# Shaping a minibinder for a DUF4145 protein

The target is a DUF4145 domain-containing protein from Gammaproteobacteria, possibly just one domain of it.

Target sequence: MSHPLLSMPERTEESDAVYAVLGRALAYATEFENNCRTLAHLFDIEKSDTEFSCEIYKLVKSGTLHAKIKLLIDGHELPDWVEDKVHEARKARNFIAHEAAEDHRRMMSTPQLMKSFETTIMQMTGEIAYGNQIVLDVTRMLKEGKRDHGSDIVAYSFAVASWISRDNF

Starting design: SSSILYALLAYILFFLKDMKSEEGKKIYEKIQEVLNNGESEEAKKEIAREVVEFFKNSKSPDIKRLVEIIEKEL

Modelled complex:
Amino acid sequence: MSHPLLSMPERTEESDAVYAVLGRALAYATEFENNCRTLAHLFDIEKSDTEFSCEIYKLVKSGTLHAKIKLLIDGHELPDWVEDKVHEARKARNFIAHEAAEDHRRMMSTPQLMKSFETTIMQMTGEIAYGNQIVLDVTRMLKEGKRDHGSDIVAYSFAVASWISRDNF
Amino acid sequence: SSSILYALLAYILFFLKDMKSEEGKKIYEKIQEVLNNGESEEAKKEIAREVVEFFKNSKSPDIKRLVEIIEKEL
């Protein structure tokens, strides 16, 4: 019999599948973090011991990203919405990495709460994937020194959200 | 087999989360209810059609692409 103060959610086929959704989301959120570090290095920004989201957020808010792009690709500027989307992706990544699991005991207590938990994680991961594709497109443009048409961000981010879901089991 | 409509509806919430209109907020809530209650495939298709109608006249390239993806699964 488990210790009353250490009660953990029952492991079932369903709850294990939902925890796997969170695991895949965390793996993807970590990929986004790594890609943000790569982009930060292209701007000759000294590494920081702070969270990666602070570094890329500073670049976006300062306008340094736009100035560097302008110099590298013949004066082309990033769309005004880039800052907002990368910022929102940063917030969604922080949720997945630091907050999503905080309430896991309650969220695993019923099938309805498990579905709500999974839905939230998928929504957040879609948001991360949208911002991640922007980061990857900007990184490619900087490395190649020219503008391209960009990726199909909506289709890509949906594919990521679908990939983490239980529906692919 | 699992339905891709579940994944699609969960993803649609990303595009609806900041809607200010009363209609948009109602659709957001309907999607959450359908997903949380394990509703039928027909219920999922019905709400997906409501999303398409809601975004029908959008000029946003992102929204136009989203609508294309939804219609492909209907």

This 74-residue minibinder lays its first helix along target helices bearing T119, M122, Q123 and F158. Its fourth helix sits beside target D152 and V154, and its second reaches target S116. All structures and binding effects here are predictions from scoring modelled interfaces, not measurements.

## Round 1

Problem: Binder R65, in helix 4, forms a salt bridge with target D152 and rests against V154. What happens with R to K at position 65?

Solution: The mutant ranks worse than the start, and its placement becomes uncertain. Lysine keeps the charge, so arginine's reach and broad guanidinium group probably matter.

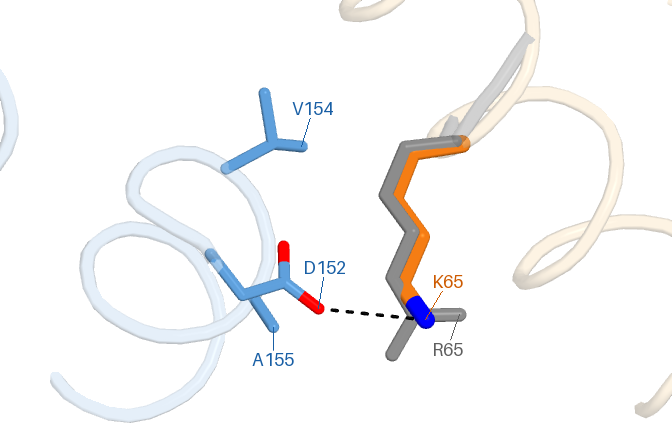
R65K near target D152, V154 and A155, with the old side chain gray, the new one orange and target residues blue. In every panel, a dashed line is a polar contact in that particular model; the text follows the consensus of the predictions, so the two can differ.

## Round 2

Problem: Binder A10, in helix 1, lies against target M122. How does A to Q at position 10 fare?

Solution: It scores below the starting design. No reliable binding arrangement emerges, perhaps because there is little room beyond alanine's methyl group.

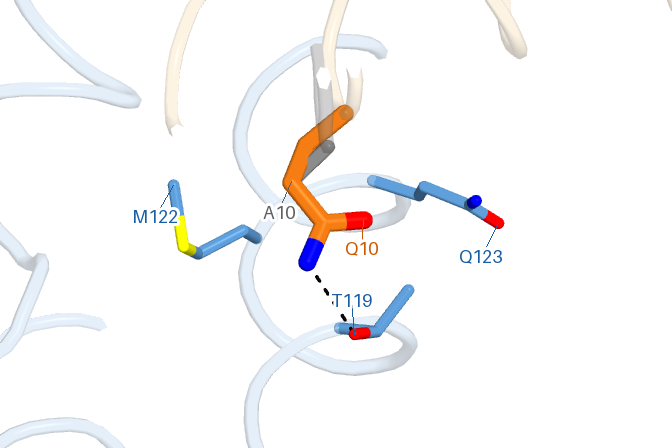
A10Q beside target T119, M122 and Q123.

## Round 3

Problem: Binder L66, in helix 4, only grazes target V154. What follows from L to I at position 66?

Solution: The mutation is predicted to be damaging, leaving the docking unresolved. So light a contact explains little, though isoleucine's branching near the backbone may suit the helix less well.

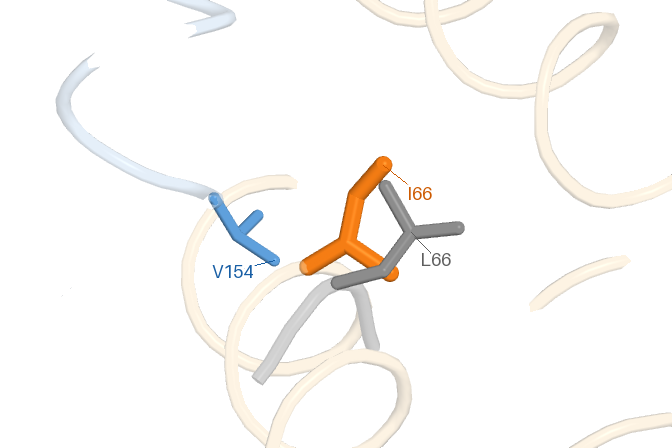
L66I next to target V154.

## Round 4

Problem: Binder Y11, in helix 1, nestles among target G126, S157, F158 and A161, hydrogen bonding to S157 and the V154 backbone. What does Y to I at position 11 do?

Solution: The design ranks worse and has no dependable placement. Isoleucine probably cannot fill the site, and it lacks a hydroxyl for those bonds.

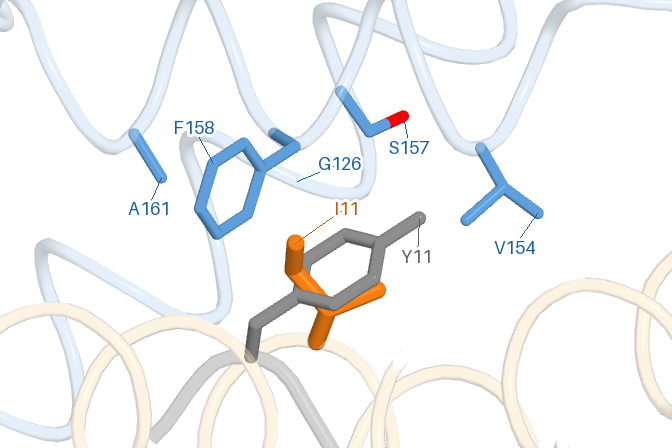
Y11I among target G126, V154, S157, F158 and A161.

## Round 5

Problem: Binder F15, in helix 1, leans on target V154. How does F to L at position 15 compare?

Solution: Leucine scores below phenylalanine, and the modelled complex is uncertain. The larger ring may cover V154 better or brace the binder's own helices.

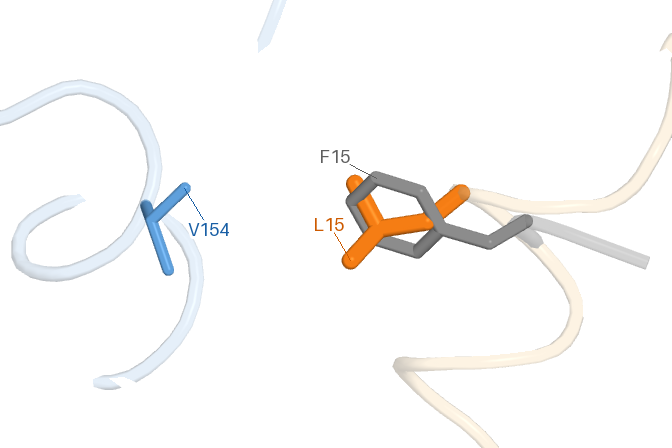
F15L beside target V154.

## Round 6

Problem: Binder F14, in helix 1, contacts target E127 and Y130. What comes of F to M at position 14?

Solution: This mutation is predicted to be advantageous, and the design becomes the running best. M14 keeps both neighbors and adds target G126. Its flexible chain probably settles closer to the surface that glycine leaves open.

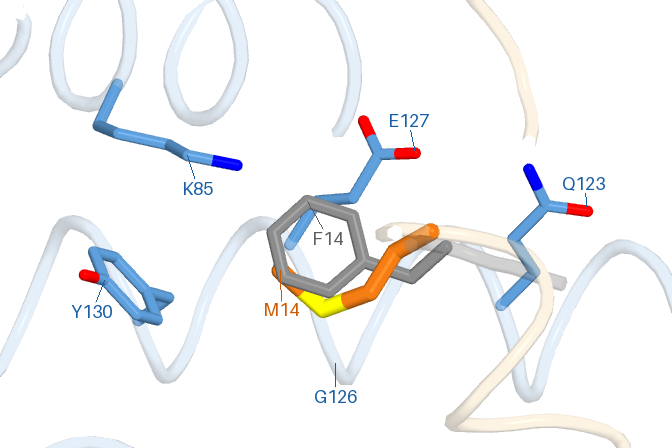
F14M near target G126, E127 and Y130.

## Round 7

Problem: Binder A7, in helix 1, brushes target M122, F158, S162, S165 and F169. What is the effect of A to G at position 7?

Solution: It ranks far worse than the running best. G7 no longer reaches either serine, while binder S2 loses a hydrogen bond to target D167 and binder Y6 loses contacts with E118 and T119. Glycine's flexibility may loosen this end of the helix.

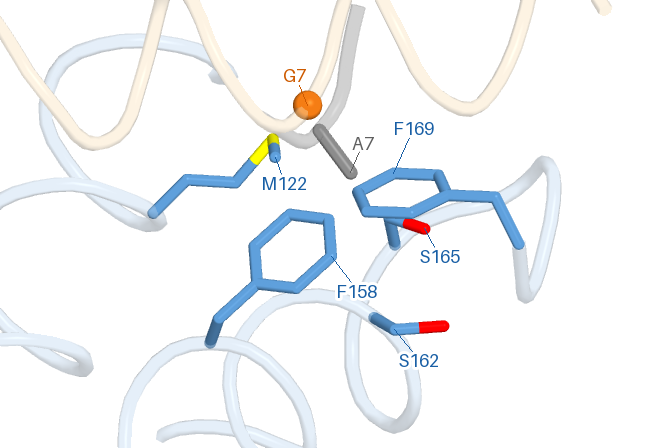
A7G among target M122, F158, S162, S165 and F169.

## Round 8

Problem: Binder Y28, in helix 2, hydrogen bonds to target Q123. Where does Y to S at position 28 rank?

Solution: It scores below the running best. S28 makes no lasting target contact, although binder L35 now meets T119. Shrinking the side chain this much may remove packing that supports the binder's helices.

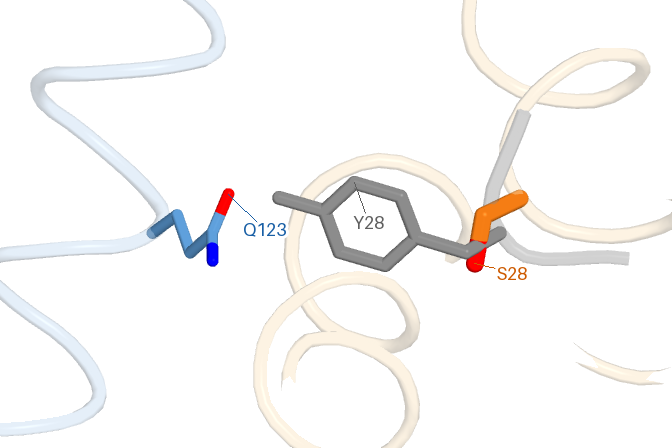
Y28S near target Q123.

## Round 9

Problem: Binder L13, in helix 1, rests on target Q123. How does L to R at position 13 turn out?

Solution: The design ranks far better and takes over as the running best. R13 lies along target T119 and Q123, hydrogen bonding to Q123 and the T119 backbone. Binder Y6 trades its bonds to T119 for one to E118, A7 settles against S162, and F15 loses contact with V154. Arginine likely suits this polar patch by combining packing with hydrogen-bond donors.

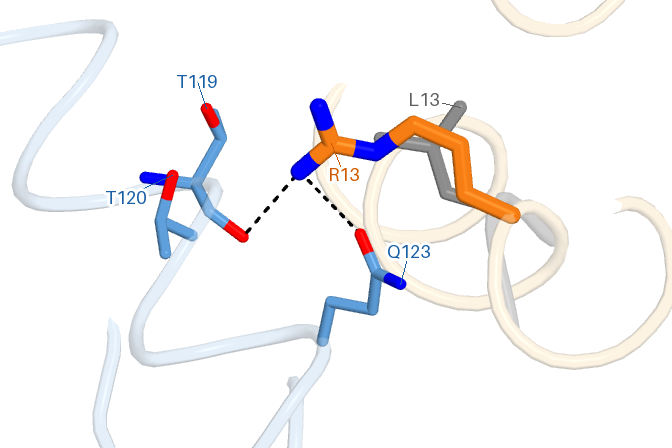
L13R beside target T119, T120 and Q123.

## Round 10

Problem: Binder R13 now bridges target T119 and Q123. What happens with R to Q at position 13?

Solution: Glutamine scores far below arginine. It still bonds to Q123 but loses T119, and binder Y6 switches its bond from E118 back to T119. Polarity alone seems insufficient without arginine's reach.

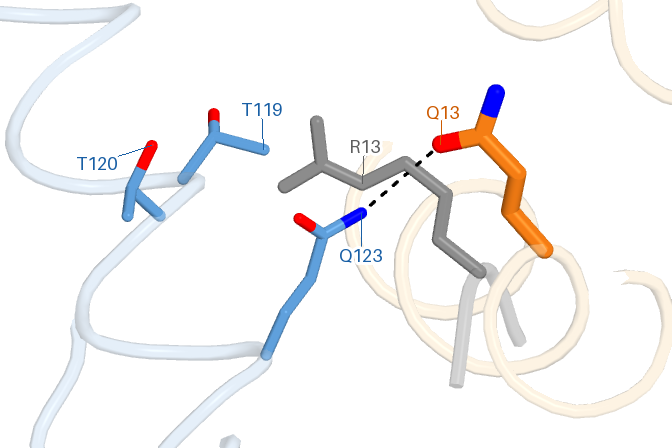
R13Q beside target T119, T120 and Q123.

## Round 11

Problem: Binder Y11 still hydrogen bonds to target S157 and the V154 backbone. How does Y to F at position 11 perform?

Solution: The mutation is predicted to be severely damaging. The ring keeps most of its neighbors and binder F15 regains V154, but both hydrogen bonds and the A161 contact disappear. Since only the hydroxyl is removed, it appears to be a key anchor.

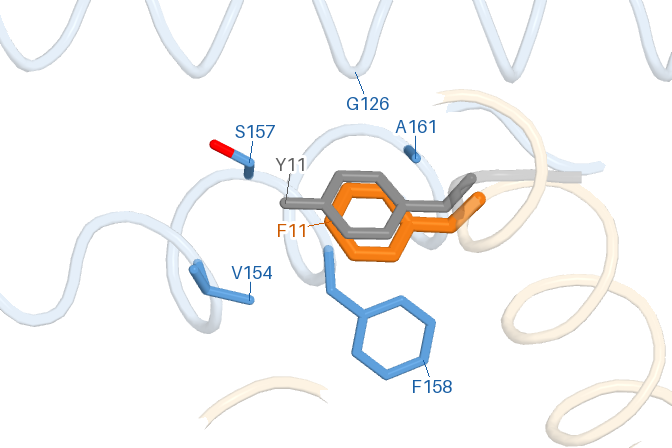
Y11F among target G126, V154, S157, F158 and A161.

## Round 12

Problem: Binder Y6, in helix 1, lies against target E118 and T119 and hydrogen bonds to E118. What results from Y to K at position 6?

Solution: The mutant ranks far worse, with no trustworthy docking. Lysine could in principle pair with E118, but it probably cannot replace the ring's broad packing surface.

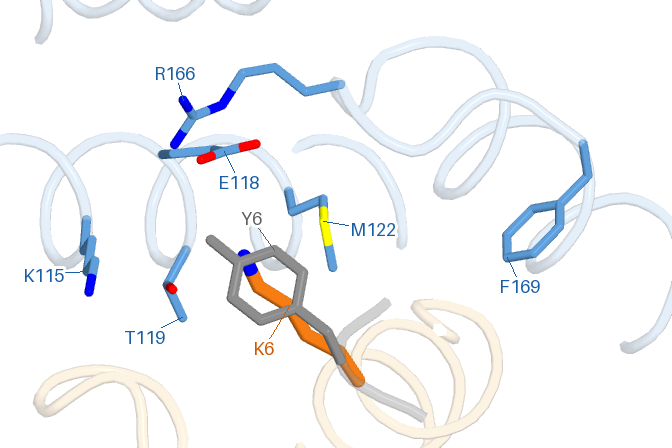
Y6K near target K115, E118, T119 and M122.

## Round 13

Problem: Binder Y28 retains its hydrogen bond to target Q123. What does Y to L at position 28 bring?

Solution: Leucine is predicted to be tolerated, ranking about level with the running best, which keeps tyrosine. L28 has no persistent target contact, so the bond looks dispensable here. Bulk may matter more, although serine was tried before R13 was present.

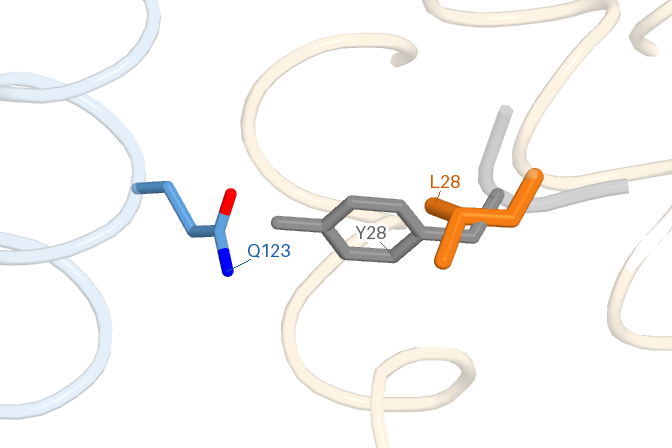
Y28L near target Q123.

## Round 14

Problem: Binder N36, in helix 2, touches target S116. How does N to V at position 36 compare?

Solution: Valine scores above asparagine and joins M14 and R13 in the running best. V36 contacts target Q112 as well as S116, and binder R13 gains a further hydrogen bond to T119. A compact nonpolar group may fit this edge more snugly.

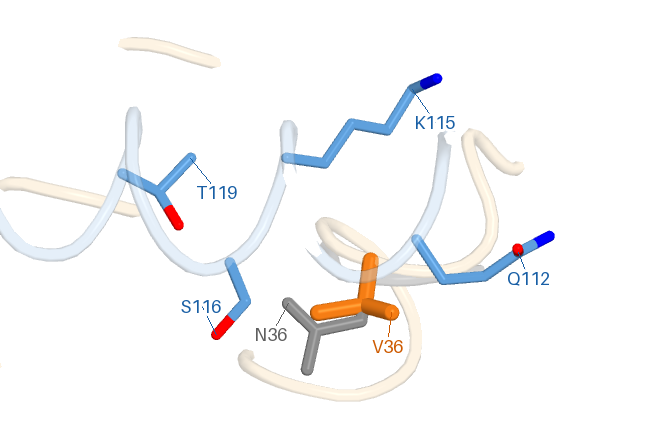
N36V near target Q112, K115, S116 and T119.

## Round 15

Problem: Binder L66 now sits against target V154. What follows from L to P at position 66?

Solution: The design ranks far worse, and its position on the target is unclear. Proline lacks the backbone hydrogen a helix needs, so it likely distorts helix 4.

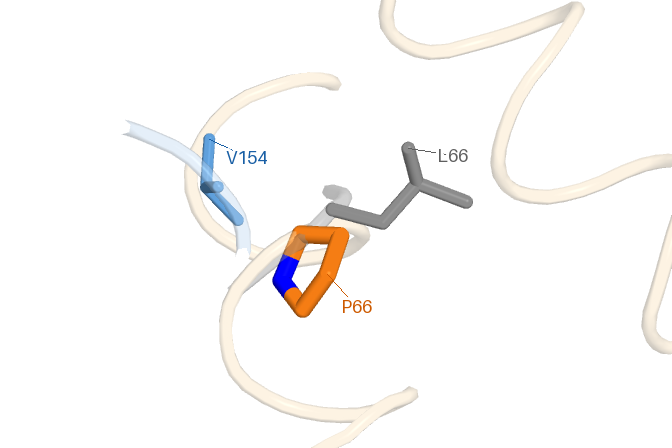
L66P next to target V154.

## Round 16

Problem: Binder R65 still pairs with target D152 and touches V154. How does R to Q at position 65 fare?

Solution: It scores below the running best. Q65 keeps V154 but replaces the salt bridge with a hydrogen bond. Binder Y11 loses its hold on V154 and R13 loses a bond to T119, while Y6 and A7 gain target F169 and F158, respectively. Together with the lysine result, this suggests that both arginine's charge and its shape count.

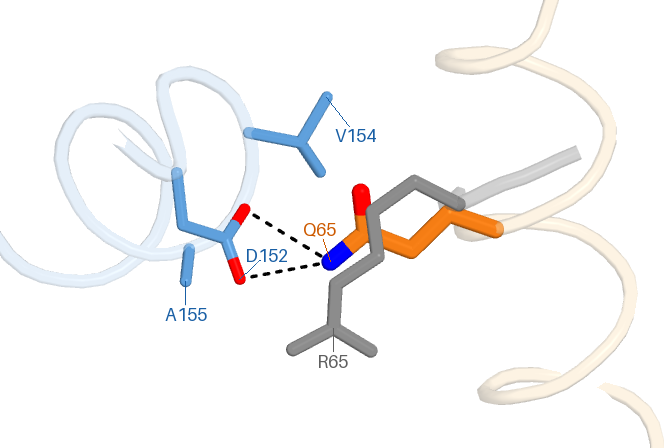
R65Q near target D152, V154 and A155.

## Round 17

Problem: Binder A10 now lies against target T119 and M122. What comes of A to R at position 10?

Solution: The mutation is predicted to be strongly damaging, and no convincing complex forms in the model. As with glutamine, a long side chain probably crowds the target helix.

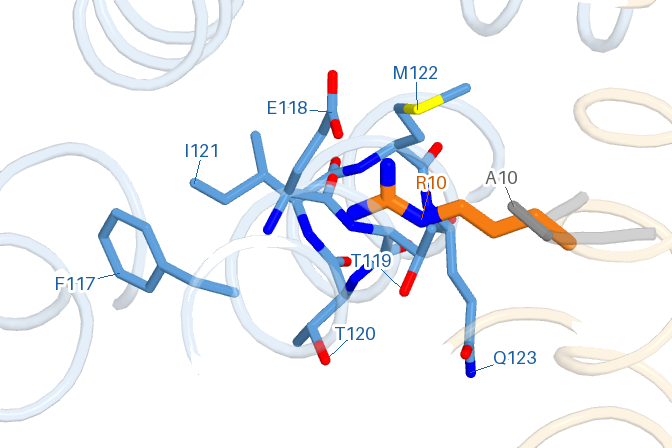
A10R laid onto the earlier design's pose, near target E118, T119, M122 and Q123.

## What the target wants

The overall best design comes from round 14 and carries F to M at position 14, L to R at position 13 and N to V at position 36. It ranks far better than the start, and its interface is predicted with confidence.

Final design: SSSILYALLAYIRMFLKDMKSEEGKKIYEKIQEVLVNGESEEAKKEIAREVVEFFKNSKSPDIKRLVEIIEKEL

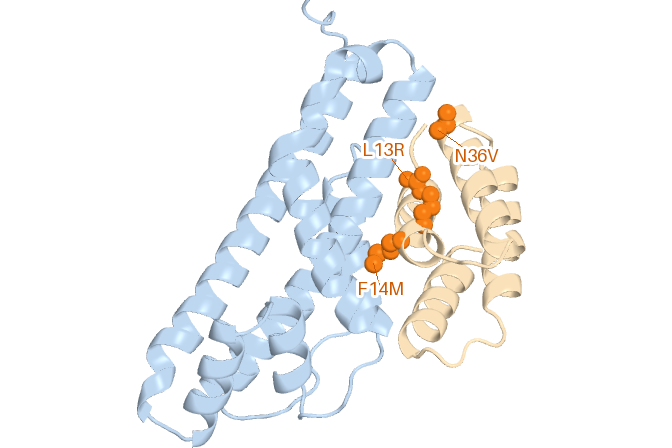
The final complex, with the target pale blue, the binder pale orange and side chains that differ from the start as orange spheres.

The predictions favor an interface led by binder helix 1. They call for tyrosine at 11, bonding to target S157 and the V154 backbone, and arginine at 13, spanning T119 and Q123. Flexible methionine at 14 suits target G126, E127 and Y130. Aromatic rings are preferred at binder positions 6 and 15, and alanine at 7 and 10.

On the flanks, the predictions favor binder R65 against target D152, L66 beside V154, V36 against Q112 and S116, and a bulky residue at 28. They argue against long side chains at 10, glycine at 7, proline or isoleucine at 66, shortening either interface arginine, and removing the Y11 hydroxyl.